Scientist: The target is an SRPBCC family protein from Nocardioides, possibly just one domain of it, and the binder is an antibody Fv.

Target sequence: MGFTLEIDVAAPPEAVQDYFADPALRPDWQSSLRRIDRLGGPPRGVGARWYDVTLVGAKPLMEVTVDEPGRAWSEVGEWRGLVARLDMRFEPTVLDGVPGTHVVALVDVDAPGWRMPIGIAIRLFGPLGIRADLKAAARAIERRTNG

Starting heavy-chain and light-chain sequences: VH: DVQLQESGPSLVKPSQTLSLTCSVTGDSITNGAWSWIRKFPGNRLEYMGYVRKDGSTNYNPSLKSRISITRDTSKNQYYLDLNSVTTEDTATYYCANSKFDYWGQGTLVTVSA VL: DIVLTQSPATLSVTPGNSVSLSCRASQSVYRFLHWYQQKSHESPRLLIKFIDQLQSGIPSRFSGSGSGTDFTLSINSVETEDFGMYFCQQLDKSPTTFGGGTKLEIK

Here is the predicted structure of the unmutated complex.
């Protein structure tokens, strides 16, 4: 079961995607994260993997599943059978006369059977918290691009 | 349904100011940016500039010393002033929204002595 | 300023045949490329936005493709109402600029 969030960012789609696609930047905008721990393999792009070290102590294994520069980016996180997916699309737009990006983020969580990490699932499903995180990311992207 | 319509004189003398009005219906001009574009004889299109939501402007540098775009939010109109015109400013003038999916019908302005 | 070069300048076609119109940018404009049709005594009509997004109300025989600097407008099975001027526009860098146009005319 999932939900969709949308934001507008005054930066080109490729710049917006590059920010979200860099795991090292995640603690700067994802309020639930303390840090990330990288795994071996590709540092970016499809197949890149890391652990999200959350403030509550859970360490979901994250993997990039789609990386279409300037168009789409997807990741999946797995923790003790709970699977969360984030699918992002980056659509070009014009914002008040300036080239920009309309970001559509689809969040979906599959928690089959009995699961102990209800707290983690609630944080992943929390539209208000995720929306706040996306707005923080948008501000950071705009500062980096517009200087 | 958004509609734009240009109005103003069809003949302007050299060295005068060309002044045009764009009347907008179906949307408030405070909701986005609104542009002026012109088409010269020979089918060359030139973007002139726009006015933003907050009333600030952006102009094509080729026109920056001569162009002014203003608006009246109470009338839902925005305006083009082009100073010191020459015969080279003869063109069909269009207003359009910032996404360029709505255009006015265009008005031919001839600059001639 | 980014220069958009459209080719050919004139394209003659028999109705029912398909055509492709080229637009080449002097530097990358990413996905910020629109296509317009303009018939005699009419305003420009947005056909395709952002390379390949068909504008509402435009027939599906129109399509766009390309990336970066090289872009194509395709018209499958040209109809008599399709004759006129076609322009590309880049919206990536200020000032936005237009190509010189391609005239589509009956053969």

Where does the antibody sit?

Colleague: On a patch formed by the target's Pro12 to Glu14, Gly70 and Arg71, and a strand-and-loop stretch from Pro92 to Gly100. The heavy chain meets Asp96 and Gly97, while the light chain covers the prolines and Arg71. All structures and binding outcomes here are computed, not measured. Numbering runs sequentially along each chain.

Scientist: The first candidate is light-chain F50S. What does the swap do?

Colleague: Phe50, in CDR-L2, rests against the target's Pro92 and Thr93. Serine is predicted to destabilize the complex greatly, leaving no reliable binding geometry. It probably offers too little surface to cover the proline.

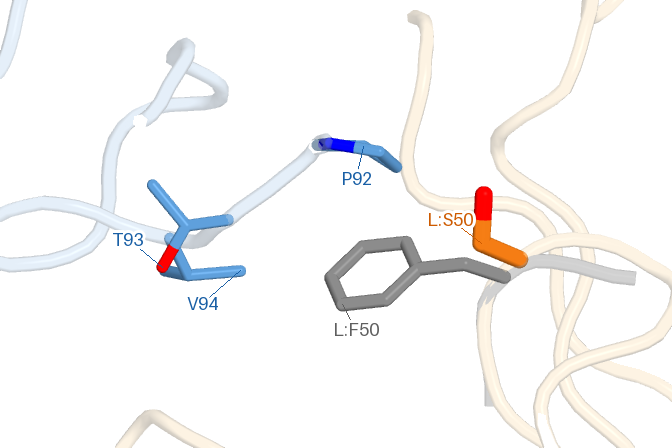
Light-chain F50S overlaid on the earlier pose near target Pro92, Thr93 and Val94, with the old side chain gray, the new one orange and target residues blue. The close-ups each come from a single predicted structure, whose polar contacts are dashed; some don't hold up in repeat predictions, and the text doesn't count them.

Scientist: What about heavy-chain R52N with light-chain D92L?

Colleague: Arg52, in CDR-H2, lies against target Asp96, and Asp92, in CDR-L3, grazes target Pro99. The predicted effect is strongly negative, with no dependable placement. Losing a positive charge beside Asp96 may matter, but this pair cannot separate the swaps.

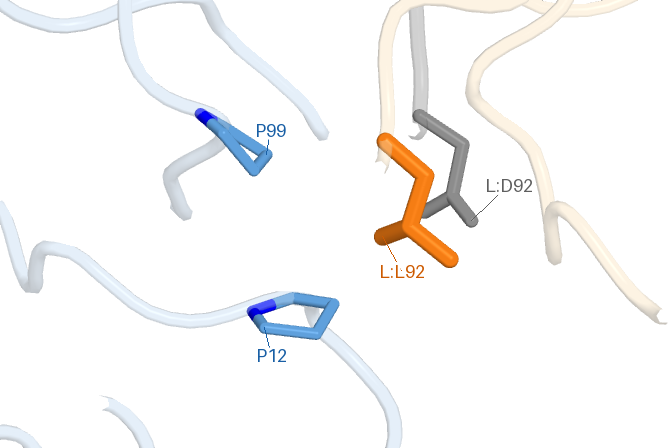
Light-chain D92L with target Pro12 and Pro99.

Scientist: And heavy-chain K53S with light-chain F32E?

Colleague: Lys53 contacts target Asp96 and makes a backbone hydrogen bond to it. Phe32, in CDR-L1, nestles among target Pro13, Pro92 and Pro99. Together the swaps are predicted to destabilize the complex severely, and the docking becomes uncertain. A charge among nonpolar prolines looks costly, though either swap could be responsible.

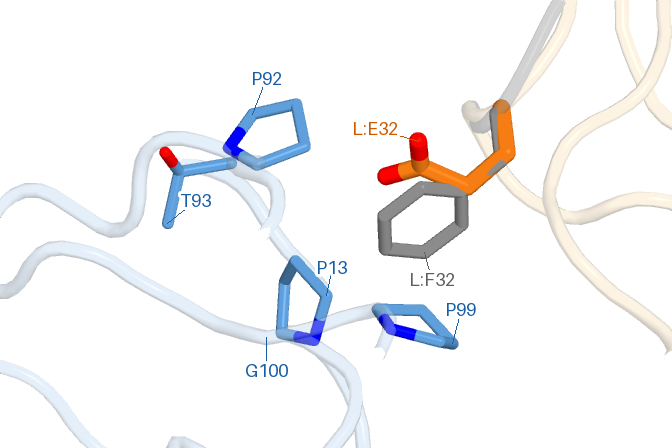
Light-chain F32E overlaid on the earlier pose near target Pro13, Pro92 and Pro99.

Scientist: How does light-chain L91Y fare?

Colleague: Leu91, in CDR-L3, only brushes target Val94 and Pro99. The predicted effect is sharply negative, and no clear pose emerges. Such faint contacts don't explain that, so perhaps leucine's shape supports the neighboring loops.

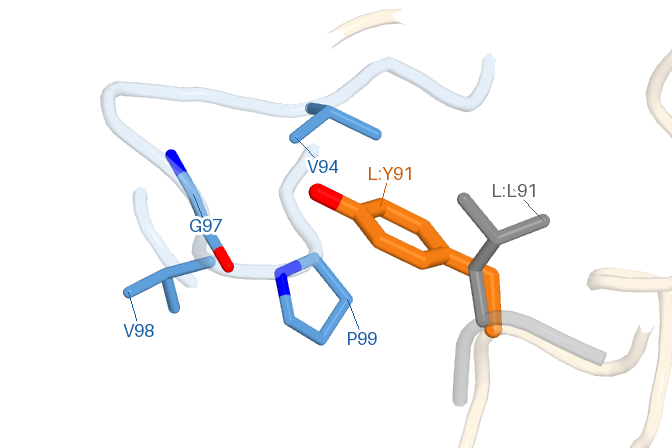
Light-chain L91Y overlaid on the earlier pose near target Val94 and Pro99.

Scientist: Next, light-chain I51D and D52Y together?

Colleague: Both are in CDR-L2. Ile51 has no consistent target contact, while Asp52 forms a salt bridge with target Arg71. The pair is predicted to destabilize the complex badly, with no trustworthy arrangement. Tyrosine cannot keep that bridge, and the relocated acid apparently doesn't compensate, though it may do harm of its own.

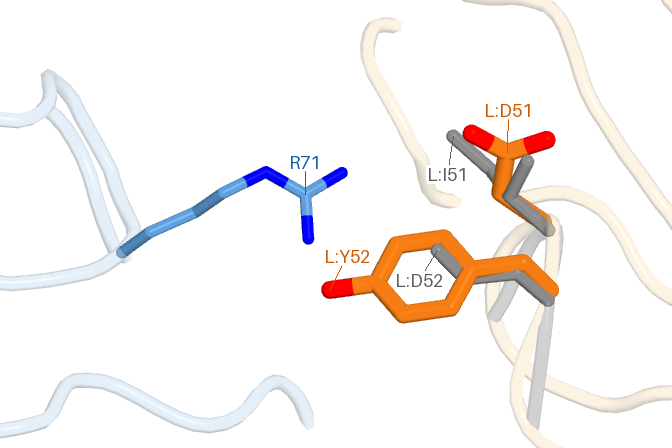
Light-chain D52Y and I51D overlaid on the earlier pose near target Arg71.

Scientist: What happens with light-chain R31Y?

Colleague: Arg31, in CDR-L1, hydrogen-bonds to the backbone of target Gly70 and Phe90. It also lies against target Pro92 and the like-charged Arg71. The predicted effect is heavily negative, and the placement is unresolved. Tyrosine removes the repulsion, but its rigid ring may be unable to reach the backbone as a flexible side chain can.

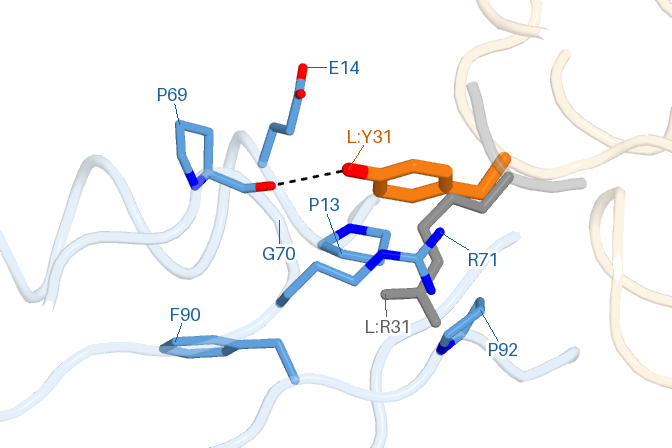
Light-chain R31Y with target Gly70, Arg71, Phe90 and Pro92.

Scientist: And light-chain L91V?

Colleague: This replaces the leucine skimming target Val94 and Pro99. Valine is predicted to destabilize the complex greatly, without a credible pose. Both a larger and a smaller residue fare poorly, which suggests a need for leucine's particular shape.

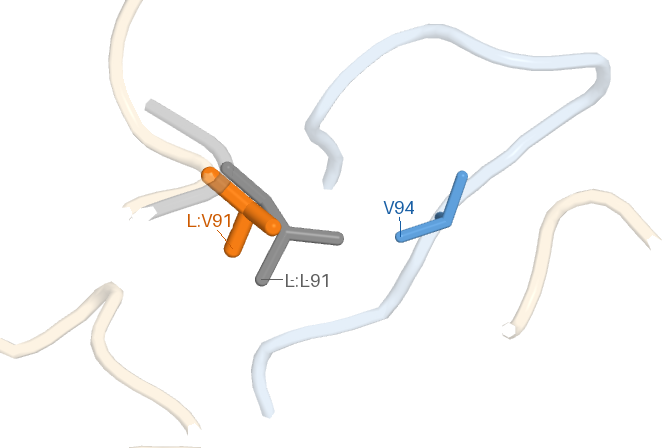
Light-chain L91V overlaid on the earlier pose near target Val94.

Scientist: What about heavy-chain G32Q with heavy-chain R52Y?

Colleague: Gly32, in CDR-H1, just reaches target Asp96, against which Arg52 rests. The predicted effect is strongly negative, and no geometry can be trusted. Arginine's loss is again a suspect, although glutamine might also crowd the site.

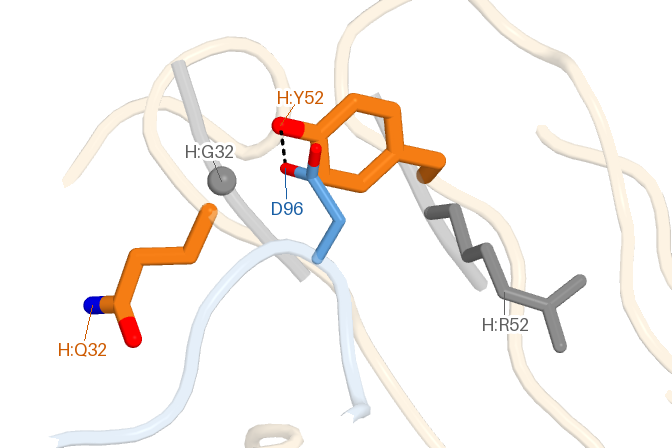
Heavy-chain R52Y and G32Q with target Asp96.

Scientist: How about light-chain F32H and D92E?

Colleague: Phe32 sits in the target's proline cluster, and Asp92 is at its edge by Pro99. These swaps are predicted to destabilize the complex severely, leaving the binding mode unclear. Histidine keeps a ring but is smaller and more polar, which may suit prolines poorly. Glutamate's share is unknown.

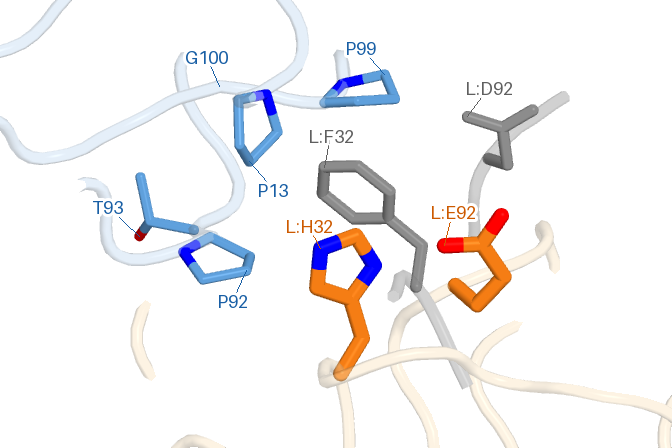
Light-chain F32H and D92E with target Pro13, Pro92 and Pro99.

Scientist: What does light-chain F50E do?

Colleague: It replaces the ring lying on target Pro92 and Thr93. The predicted effect is sharply negative, with no settled pose. As with serine, the likely cost is lost nonpolar cover, here with a charge added.

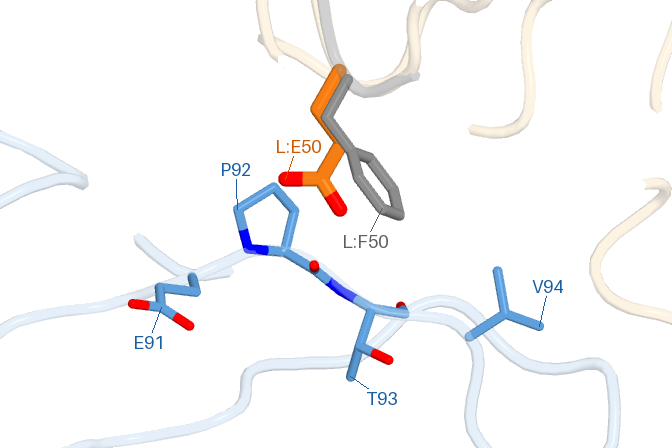
Light-chain F50E overlaid on the earlier pose near target Glu91, Pro92 and Thr93.

Scientist: And heavy-chain S98A and F100Y, with light-chain R31Q?

Colleague: In CDR-H3, Ser98 grazes target Val94 and Gly97, while Phe100 makes no lasting target contact. Light-chain Arg31 bonds to the target backbone beside Arg71. The predicted effect is positive, so this becomes the best design so far and all three swaps carry forward.

Gln31 keeps the Gly70 hydrogen bond and Pro92 contact, but gives up Phe90 and Arg71. Light-chain Phe32 gains target Gly100, and light-chain Phe50 gains target Val94. The heavy-chain positions contact the target as before. Removing repulsion while keeping a flexible hydrogen-bond donor is a plausible reason, but no swap is isolated.

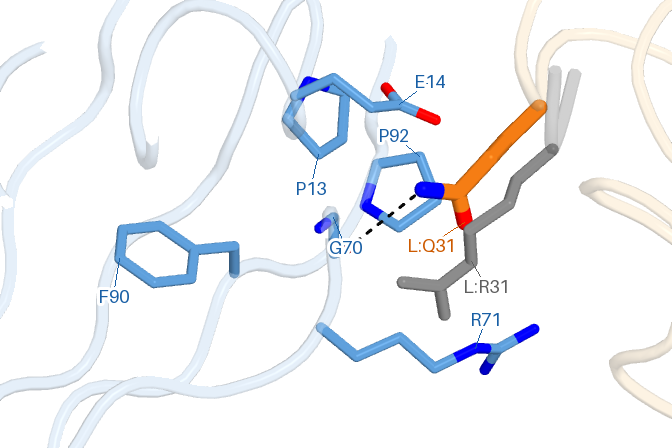
Light-chain R31Q with target Gly70, Arg71, Phe90 and Pro92.

Scientist: From there, what about heavy-chain G32D and A98G, with light-chain Y30R?

Colleague: Gly32 brushes target Asp96, Ala98 brushes target Val94 and Gly97, and Tyr30, in CDR-L1, lies on target Pro12 and Glu14. The predicted effect is about neutral, so these swaps are not kept.

Asp32 still skims Asp96, Gly98 skims only Val94, and Arg30 keeps only Pro12. Heavy-chain Lys99 gains hydrogen bonds to target Thr93 and the Val94 backbone. However, heavy-chain Tyr50 and light-chain Gln31 lose theirs to target Gly97 and Gly70, and light-chain Phe32 loses target Gly100. Gains and losses may cancel.

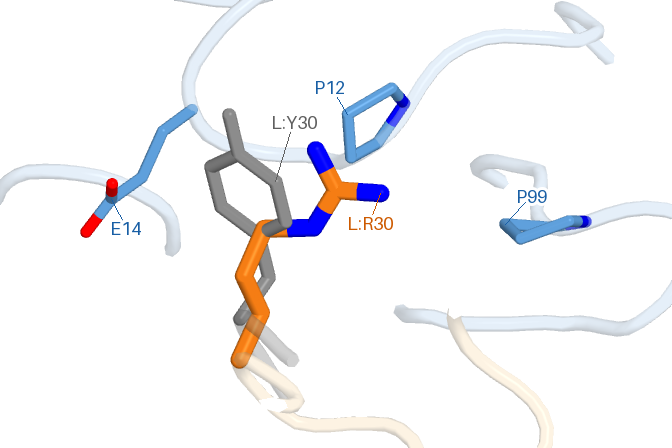
Light-chain Y30R with target Pro12, Glu14 and Pro99.

Scientist: How do light-chain Y30L and D92F fare?

Colleague: Tyr30 covers target Pro12 and Glu14, and Asp92 scarcely reaches target Pro99. The pair is predicted to stabilize the complex, and both swaps join the best design so far. Leu30 rests on Pro12 and Phe92 grazes Pro12 and Pro99, although light-chain Phe32 again loses target Gly100. Nonpolar side chains probably suit these prolines, but neither swap can take sole credit.

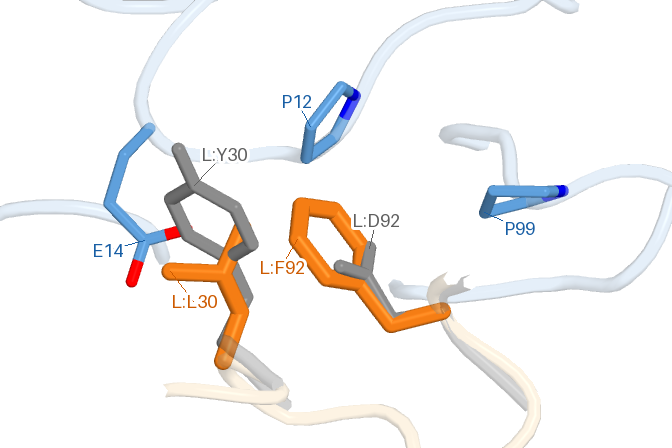
Light-chain Y30L and D92F with target Pro12, Glu14 and Pro99.

Scientist: What about light-chain F32L?

Colleague: Phe32 now contacts four target prolines: Pro12, Pro13, Pro92 and Pro99. The predicted effect is strongly negative, with no reliable docking. Being hydrophobic seems insufficient here. Proline rings stack well against aromatic faces, which leucine lacks.

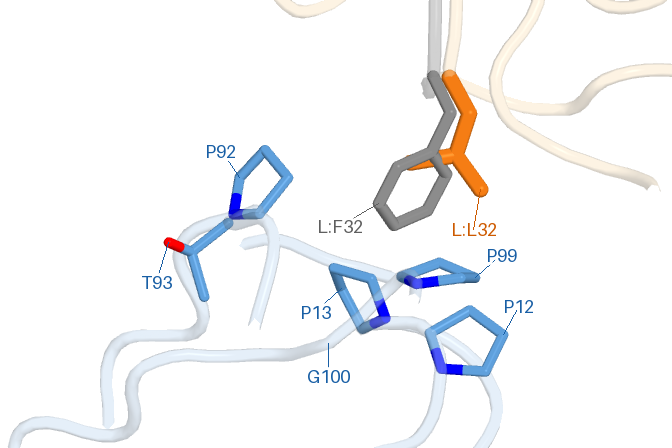
Light-chain F32L overlaid on the earlier pose near target Pro12, Pro13, Pro92 and Pro99.

Scientist: And light-chain F92L?

Colleague: Phe92 makes only glancing contact with target Pro12 and Pro99. Leucine is predicted to stabilize the complex and is kept in the best design so far. It settles against both prolines, though light-chain Phe50 loses target Val94. The smaller, more flexible side chain probably fits this edge better.

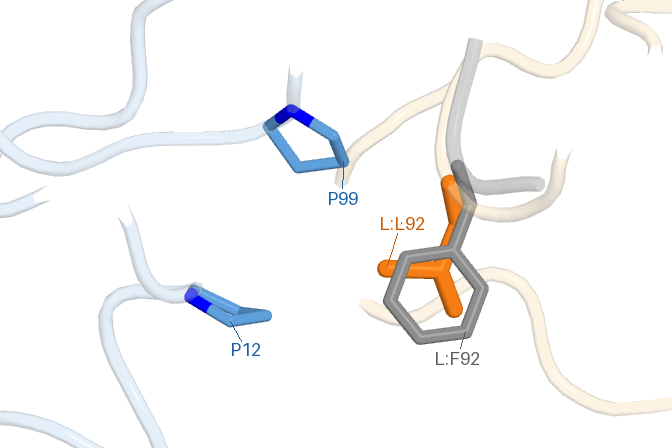
Light-chain F92L with target Pro12 and Pro99.

Scientist: What does heavy-chain R52N do alone?

Colleague: Arg52 still rests on target Asp96. The predicted effect is large and negative. Asn52 keeps that contact, and heavy-chain Lys53 trades its backbone hydrogen bond to Asp96 for a salt bridge. Heavy-chain Tyr50 loses its bond to target Gly97, light-chain Leu30 loses target Glu14, and light-chain Phe50 regains target Val94.

Arginine's length and charge may hold the target loop in register. This also suggests R52N was the problem in its earlier pairing with light-chain D92L.

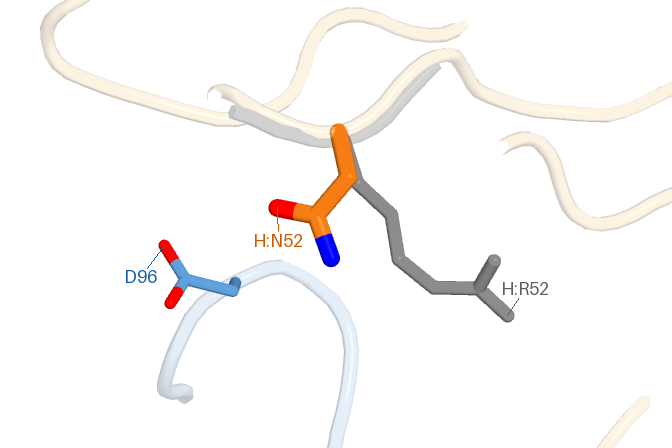
Heavy-chain R52N with target Asp96.

Scientist: And heavy-chain G32V with light-chain F32G and L92D?

Colleague: Gly32 skims target Asp96, Phe32 contacts the four prolines, and Leu92 lies on target Pro12 and Pro99. The combination is predicted to destabilize the complex severely, with no convincing pose. The light-chain swaps probably strip the prolines of their cover, though valine's part is unknown.

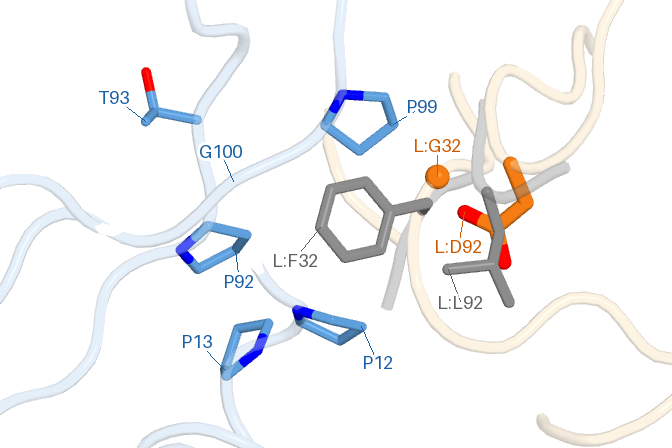
Light-chain F32G and L92D with target Pro12, Pro13, Pro92 and Pro99.

Scientist: Which design is best overall?

Colleague: The candidate carrying heavy-chain S98A and F100Y with light-chain Y30L, R31Q and D92L. It is predicted to bind far better than the start, with a confidently modelled interface.

Final sequences: VH: DVQLQESGPSLVKPSQTLSLTCSVTGDSITNGAWSWIRKFPGNRLEYMGYVRKDGSTNYNPSLKSRISITRDTSKNQYYLDLNSVTTEDTATYYCANAKYDYWGQGTLVTVSA VL: DIVLTQSPATLSVTPGNSVSLSCRASQSVLQFLHWYQQKSHESPRLLIKFIDQLQSGIPSRFSGSGSGTDFTLSINSVETEDFGMYFCQQLLKSPTTFGGGTKLEIK

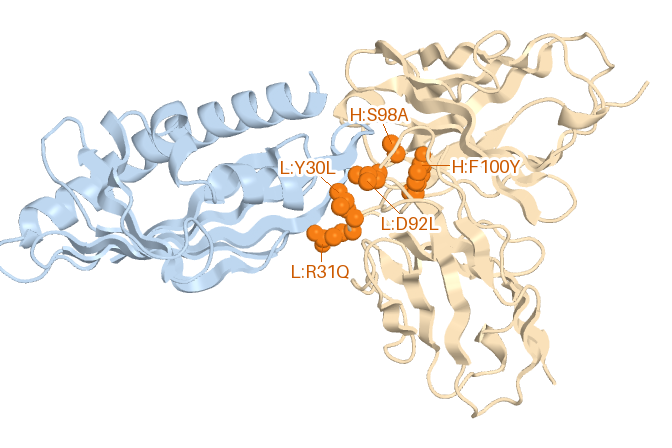
The whole final complex, with the target pale blue, the binder pale orange and side chains that differ from the start as orange spheres.

Scientist: So what does this target want from a binder?

Colleague: The predictions favor nonpolar cover for its prolines. That means aromatic light-chain Phe32 in the middle, light-chain Phe50 on target Pro92 and Thr93, and light-chain Leu92 on target Pro12 and Pro99. Light-chain Leu30 fits alongside, though it is never tested alone.

Near target Arg71, they favor light-chain Asp52 for the salt bridge and a neutral, flexible donor such as light-chain Gln31, which finally bonds to target Glu14 and the Gly70 backbone. Both rest on combined swaps. In the heavy chain, Arg52, Lys53 and Ala33 meet target Asp96, Tyr50 bonds to the target's Gly97 backbone, and Lys99 lies on target Val94. Of these, arginine has the clearest support.

The predictions argue against small or polar replacements for light-chain Phe32 and Phe50, leucine at light-chain 32, tyrosine at light-chain 31, and losing heavy-chain Arg52. They also favor leaving light-chain Leu91 in place, however little of the target it touches.